Q: The target is an aldehyde-activating protein from Myxococcota: MADHAAPIMLDGACHCGALMIQLHTAREPSALPVRTCGCGFCRKHRPRYTSDPAGHVTITAREEASLSRYRFGLRLADFLICRSCGVFVAAFEPGEPGRAVLNLEVLARAAELTGIPTQFTEYDAEDVGTRTARRARAWTPATLRIS

The starting nanobody, numbered sequentially along its chain, is: QVQLQESGGGLVQAGGSLRLSCAASERSISSYIVGWFRQGPGKEREFAAAIDPDGDSTYYADSVKGRFTISRDNDKNTVYLQMNSLKPDDTAVYYCAAGLGMRFLRTGKERYVDYWGQGTQVTVSS

The predicted pose of the binder on its target:
């Protein structure tokens, strides 16, 4: 019997399936964090965010034309929205590695992410270095793939 | 990781019936579009049928419409394909397939399939 179980994989997609998410994590879904954000963009979408700094997420656009990348503020991250069905799936900060925080509602097993939400309200005073360091600690190592 | 296992294949005479099952393990398939593809001798794999997560919408290839019925039992984590009025042309390896997003259901294209079973042989004799 293997005593080093493989990480589980939580998959998800926007409503039409053009944008796909595969989160590899060693955590049970109930142990994943649930976070909200009060910034102007997030207030209009009301996503519940999840991430695992020890995991990895692949975000795949199955149709390049369906991938919208919206940036604001310090313009460090792409807010990924399906152009076809309108669903916001993740925020992705490019890098080596990239980093992402996921709209957990797109996960097939979203109902199992029962963590108590913690709310972020404001990061406007952060400079680039502080924001990048915070995301490196809190967001998921990520790959964005156009297939 | 979703693992799909087909069962119920076999040899049947033309005009007969078979019921295929696709049982999922490791993960619930209640949030997935599930469908069946088939590959006959010397042919490319083709779409046969698909069903949405709630069972409210089904899609069928024209070649099987009216003869095949796809259904699901989410409590048993299983999808079924009832195949009636079987013809020799229905001889194929039948594959269970699962994916997320309505494009799998609406288009039946393999590019929207995320998980495949290993297949089960159906042979329809004259």

A: All structures and binding effects here are computational predictions, with no experimental measurements behind them.

Q: The first trial changes the binder's serine 31 to glycine and tyrosine 112 to leucine. What happens?

A: It is predicted to bind far worse, so the starting design remains the incumbent. Ser31, in CDR1, hydrogen-bonded to the backbone of target Ala108, while Tyr112, in CDR3, lay against target Arg62 and hydrogen-bonded to Glu63. Neither replacement has a hydroxyl, but no reliable pose emerges to show which loss matters.

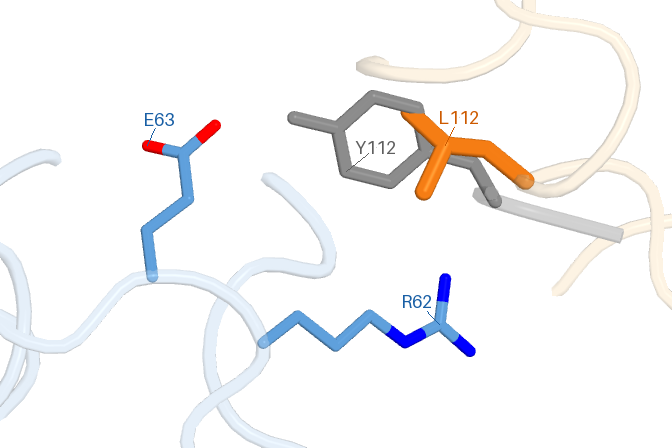
Tyrosine 112 to leucine beside target Arg62 and Glu63, with the old side chain gray, the new one orange and target residues blue. Each close-up shows one of several predicted models, with close polar atoms joined by dashes; only those that persist from model to model count as bonds in the text.

Q: What about glutamate 26 to aspartate with serine 28 to isoleucine?

A: Computed binding goes up, making this the incumbent. Neither CDR1 position had a consistent contact before. Now Asp26 forms a salt bridge with target Arg109, and Ile28 rests against Ala108 and Arg109. The binder's Arg27 also no longer sits near that arginine's like charge. Better charge pairing and added nonpolar contact may both contribute.

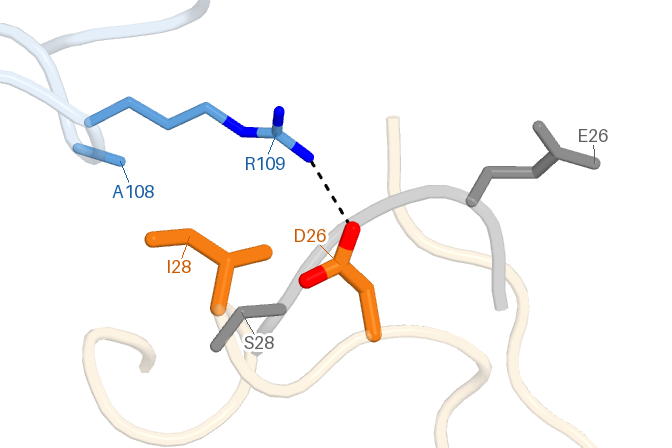
Glutamate 26 to aspartate and serine 28 to isoleucine, with target Ala108 and Arg109.

Q: And aspartate 26 to glutamine with tyrosine 115 to arginine?

A: The pair is inferior by the score and is dropped. Neutral Gln26 gives up the salt bridge and only grazes target Arg109. In CDR3, Arg115 trades tyrosine's hydrogen bond and packing with target Asp11 for a salt bridge. The new charge pair may not repay those losses, though the mutations cannot be judged separately.

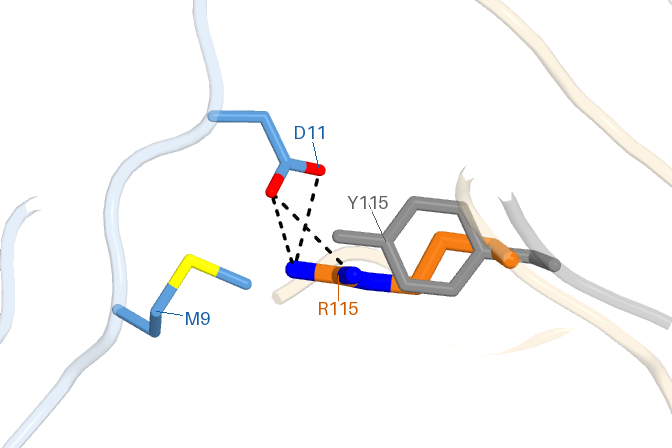
Tyrosine 115 to arginine, with target Met9 and Asp11.

Q: How does arginine 103 to tyrosine fare?

A: It is predicted to diminish binding, so Arg103 stays. This CDR3 arginine makes a salt bridge with target Glu63, a hydrogen bond to Ser84 and a backbone hydrogen bond with Cys16. Tyrosine keeps only the packing against Cys16, and the binder's neighboring Met102 loses its own backbone bond there. The site seems to suit a long, positive hydrogen-bond donor.

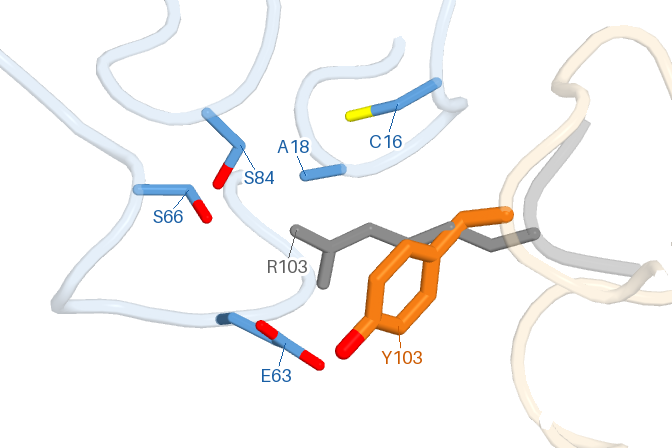
Arginine 103 to tyrosine among target Cys16, Glu63 and Ser84.

Q: What comes of glycine 101 to tyrosine with tyrosine 112 to isoleucine?

A: Computed binding goes down sharply, and both are discarded. Gly101, in CDR3, skims target His15, Cys16 and Gly17, where a ring may not fit, and isoleucine cannot make Tyr112's hydrogen bond to target Glu63. The modelled placement is too uncertain to confirm either explanation.

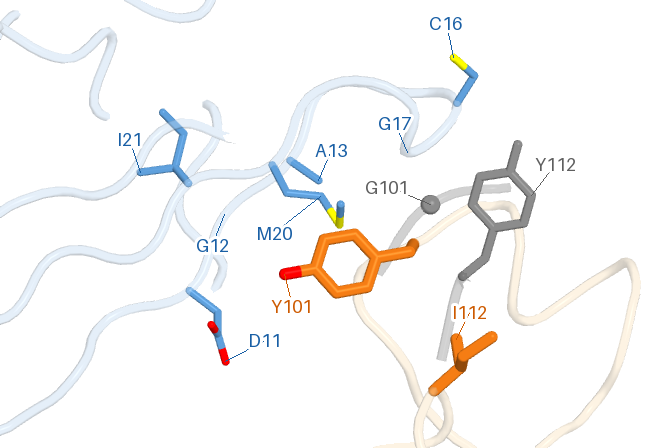
Glycine 101 to tyrosine and tyrosine 112 to isoleucine, with target residues including Cys16, Gly17 and Met20.

Q: Next is arginine 106 to glutamate.

A: This is predicted to bind better and becomes the incumbent. Neither side chain at this CDR3 position keeps in contact with the target, and the binder's Arg111 loses a backbone hydrogen bond to target Arg62. The contacts don't explain the gain.

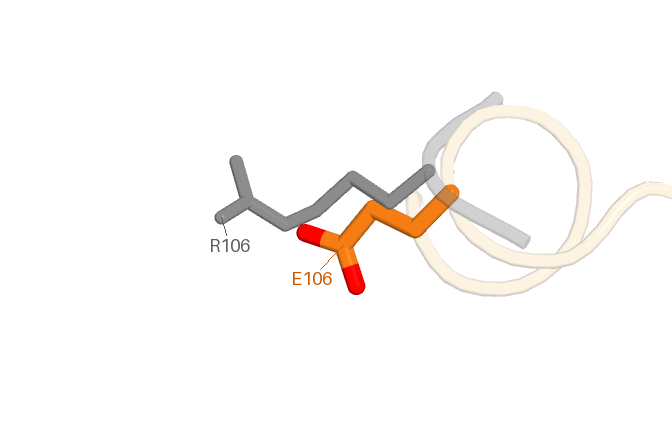
Arginine 106 to glutamate, with no target residue near enough to draw.

Q: What does tyrosine 32 to tryptophan with leucine 100 to lysine do?

A: It is far inferior by the score, leaving the incumbent unchanged. Tyr32, in CDR1, hydrogen-bonds to target Asp11 and leans on Ala108. Leu100, in CDR3, covers target Asp11, Gly12, Ala13 and Ala108. A larger ring or a buried charge could spoil this shared patch, but there is no dependable pose to inspect.

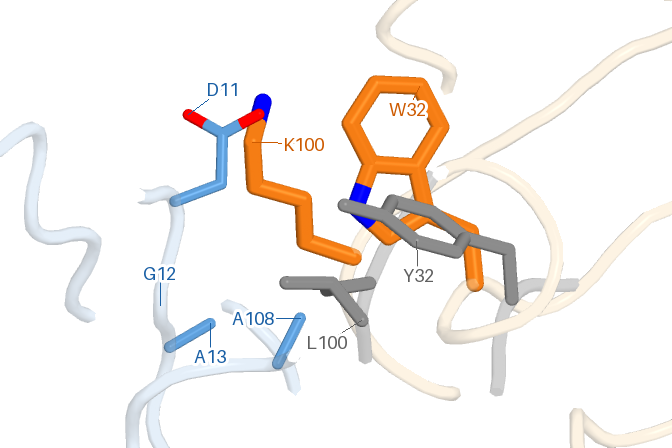
Tyrosine 32 to tryptophan and leucine 100 to lysine, with target Asp11, Gly12, Ala13 and Ala108.

Q: And serine 31 to lysine with aspartate 114 to glutamine?

A: Together they are predicted to boost binding, and both are kept. Position 31 only brushes target Ala108, before and after. Asp114, in CDR3, formed a salt bridge with target Arg62 but sat near the negative Asp11. Gln114 still hydrogen-bonds to Arg62, removes that repulsion and lies against target Met20. This plausibly explains the gain, although neither mutation is tested alone.

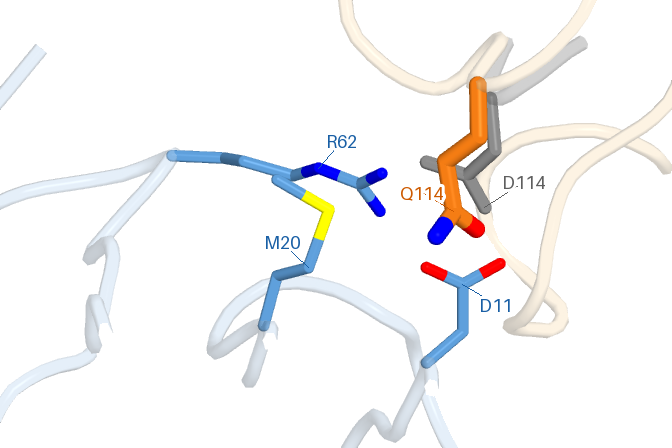
Aspartate 114 to glutamine, with target Asp11, Met20 and Arg62.

Q: How about arginine 103 to aspartate with threonine 107 to serine?

A: The variant is predicted to bind much worse and is set aside. Asp103 retains the backbone bond and packing with target Cys16 but loses Glu63 and Ser84, and brings a negative charge to an acidic site. CDR3 position 107 has no lasting contact either way, so losing the arginine is the likelier cause.

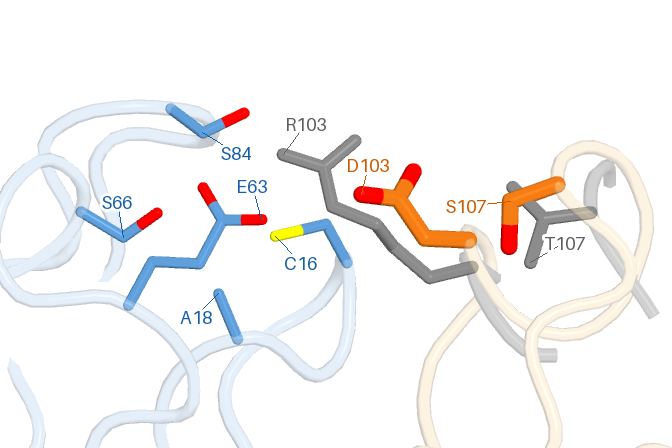
Arginine 103 to aspartate and threonine 107 to serine, with target Cys16, Glu63 and Ser84.

Q: What happens with glycine 101 to serine?

A: Computed binding goes down steeply, so glycine stays. It lightly touches the target loop from Cys14 to Gly17, and with serine the complex has no trustworthy pose. Even a small side chain may crowd that loop, or CDR3 may need a backbone shape that glycine allows.

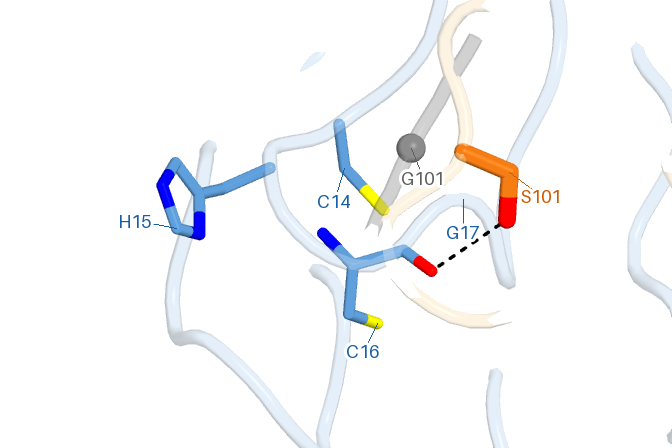
Glycine 101 to serine beside target Cys14 through Gly17.

Q: And tyrosine 32 to aspartate with glutamine 114 to aspartate?

A: They are predicted to diminish binding greatly and are not kept. The binder's placement becomes uncertain, but both would put negative charge near target Asp11, replacing Tyr32's hydrogen bond to it and Gln114's contact with target Met20. Earlier designs tolerated Asp114, which casts more suspicion on position 32.

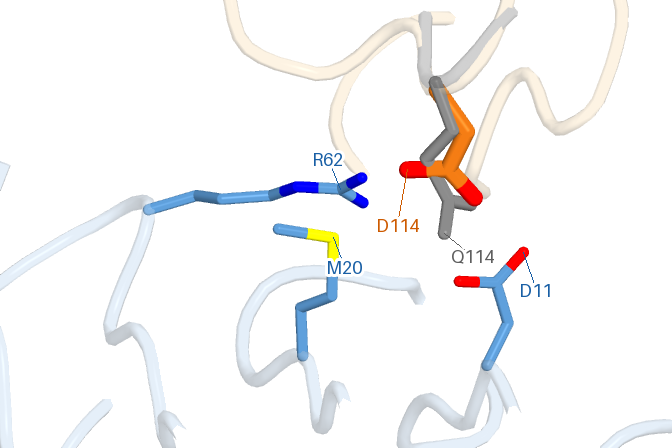
Glutamine 114 to aspartate, laid onto the earlier design's pose, with target Asp11, Met20 and Arg62.

Q: What about glycine 101 to asparagine?

A: It is far inferior by the score, and the incumbent stands. Glycine's light contact with target Cys14 through Gly17 again gives way to an unreliable pose. Asparagine can often mimic glycine's backbone angles, so lack of room may be the problem.

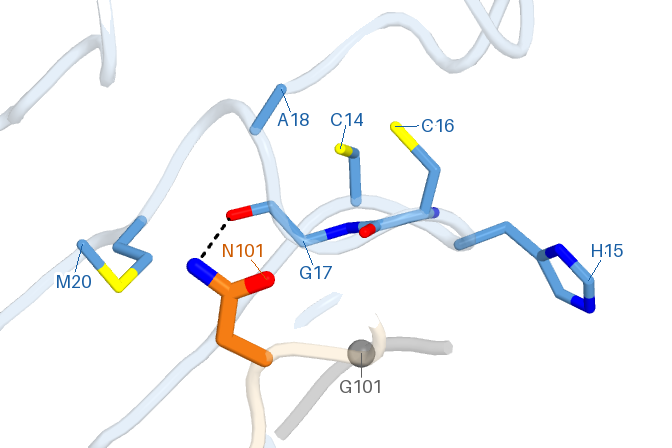
Glycine 101 to asparagine, with target Cys14 through Ala18 and Met20.

Q: Now aspartate 26 to tyrosine with glycine 101 to histidine?

A: This is predicted to bind far worse, and neither carries forward. Tyrosine cannot form Asp26's salt bridge with target Arg109, and histidine adds bulk beside the target's Cys16 loop. No convincing pose results, as with every other replacement of Gly101.

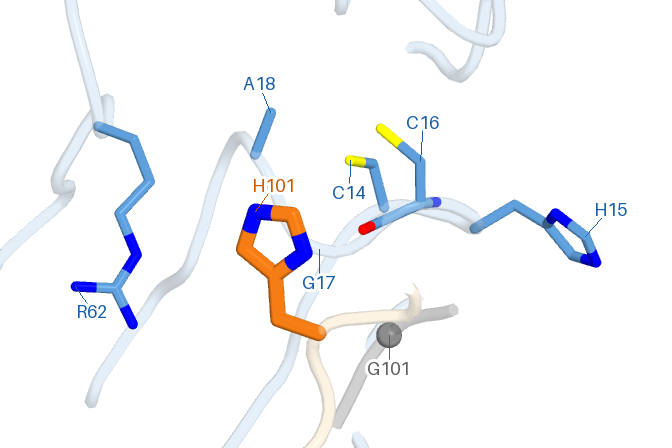
Glycine 101 to histidine, with target Cys14 through Ala18 and Arg62.

Q: How does tyrosine 115 to isoleucine do?

A: It is superior by the score and takes over as the incumbent. Isoleucine gives up the hydrogen bond to target Asp11 and hardly reaches it. However, the binder's framework Gln1 now meets target Met9, its Arg111 replaces Tyr112 against target Arg62, and Tyr112 settles on target Gly17. The smaller side chain may let the surrounding interface fit better.

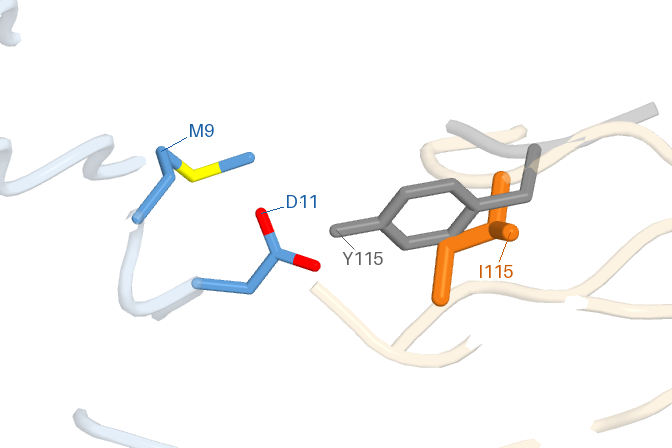
Tyrosine 115 to isoleucine, with target Met9 and Asp11.

Q: And leucine 100 to tyrosine?

A: Computed binding goes down a long way, so leucine stays. Tyrosine still covers target Gly12, Ala13 and Ala108, but loses Asp11 and reaches Leu107 instead. That modest shift hardly explains so large a drop, though the rigid ring may fit less well.

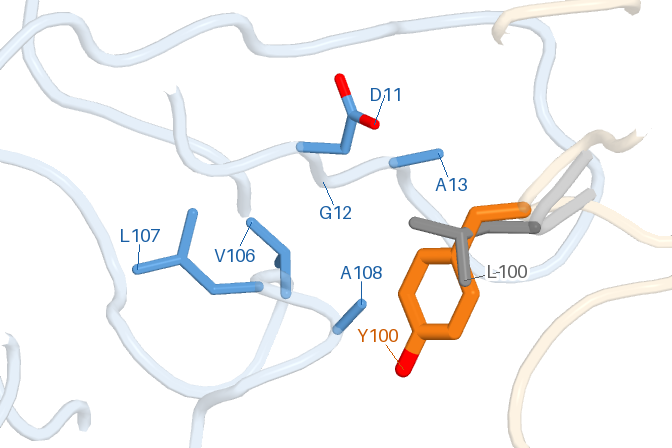
Leucine 100 to tyrosine, with target Asp11, Gly12, Ala13, Leu107 and Ala108.

Q: Which design is best overall?

A: The incumbent, carrying Asp26, Ile28, Lys31, Glu106, Gln114 and Ile115, is predicted to bind far better than the start, with a confidently modelled interface: QVQLQESGGGLVQAGGSLRLSCAASDRIISKYIVGWFRQGPGKEREFAAAIDPDGDSTYYADSVKGRFTISRDNDKNTVYLQMNSLKPDDTAVYYCAAGLGMRFLETGKERYVQIWGQGTQVTVSS

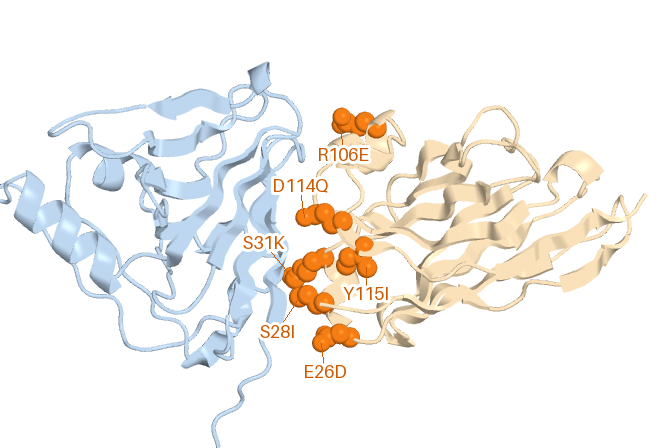
The final complex, with the target pale blue, the binder pale orange and side chains that differ from the start as orange spheres.

Q: What does this target want from a binder?

A: The predictions favor a CDR3 that hugs the target's Cys16 loop, with glycine at 101, backbone hydrogen bonds from Met102 and Arg103, and that arginine reaching target Glu63 and Ser84. They favor compact, nonpolar Leu100 over target Gly12 and Ala13, and a neutral Gln114 against target Met20. Tyr32 and Tyr112 supply hydroxyls to target Asp11 and Glu63, though neither is varied alone. In CDR1, an acidic 26 and a nonpolar 28 suit target Arg109 and Ala108, while isoleucine is preferred to tyrosine at 115. The changes to avoid are a side chain at 101, a bulky ring at 100, loss of the positive charge at 103 and, probably, negative charge near target Asp11.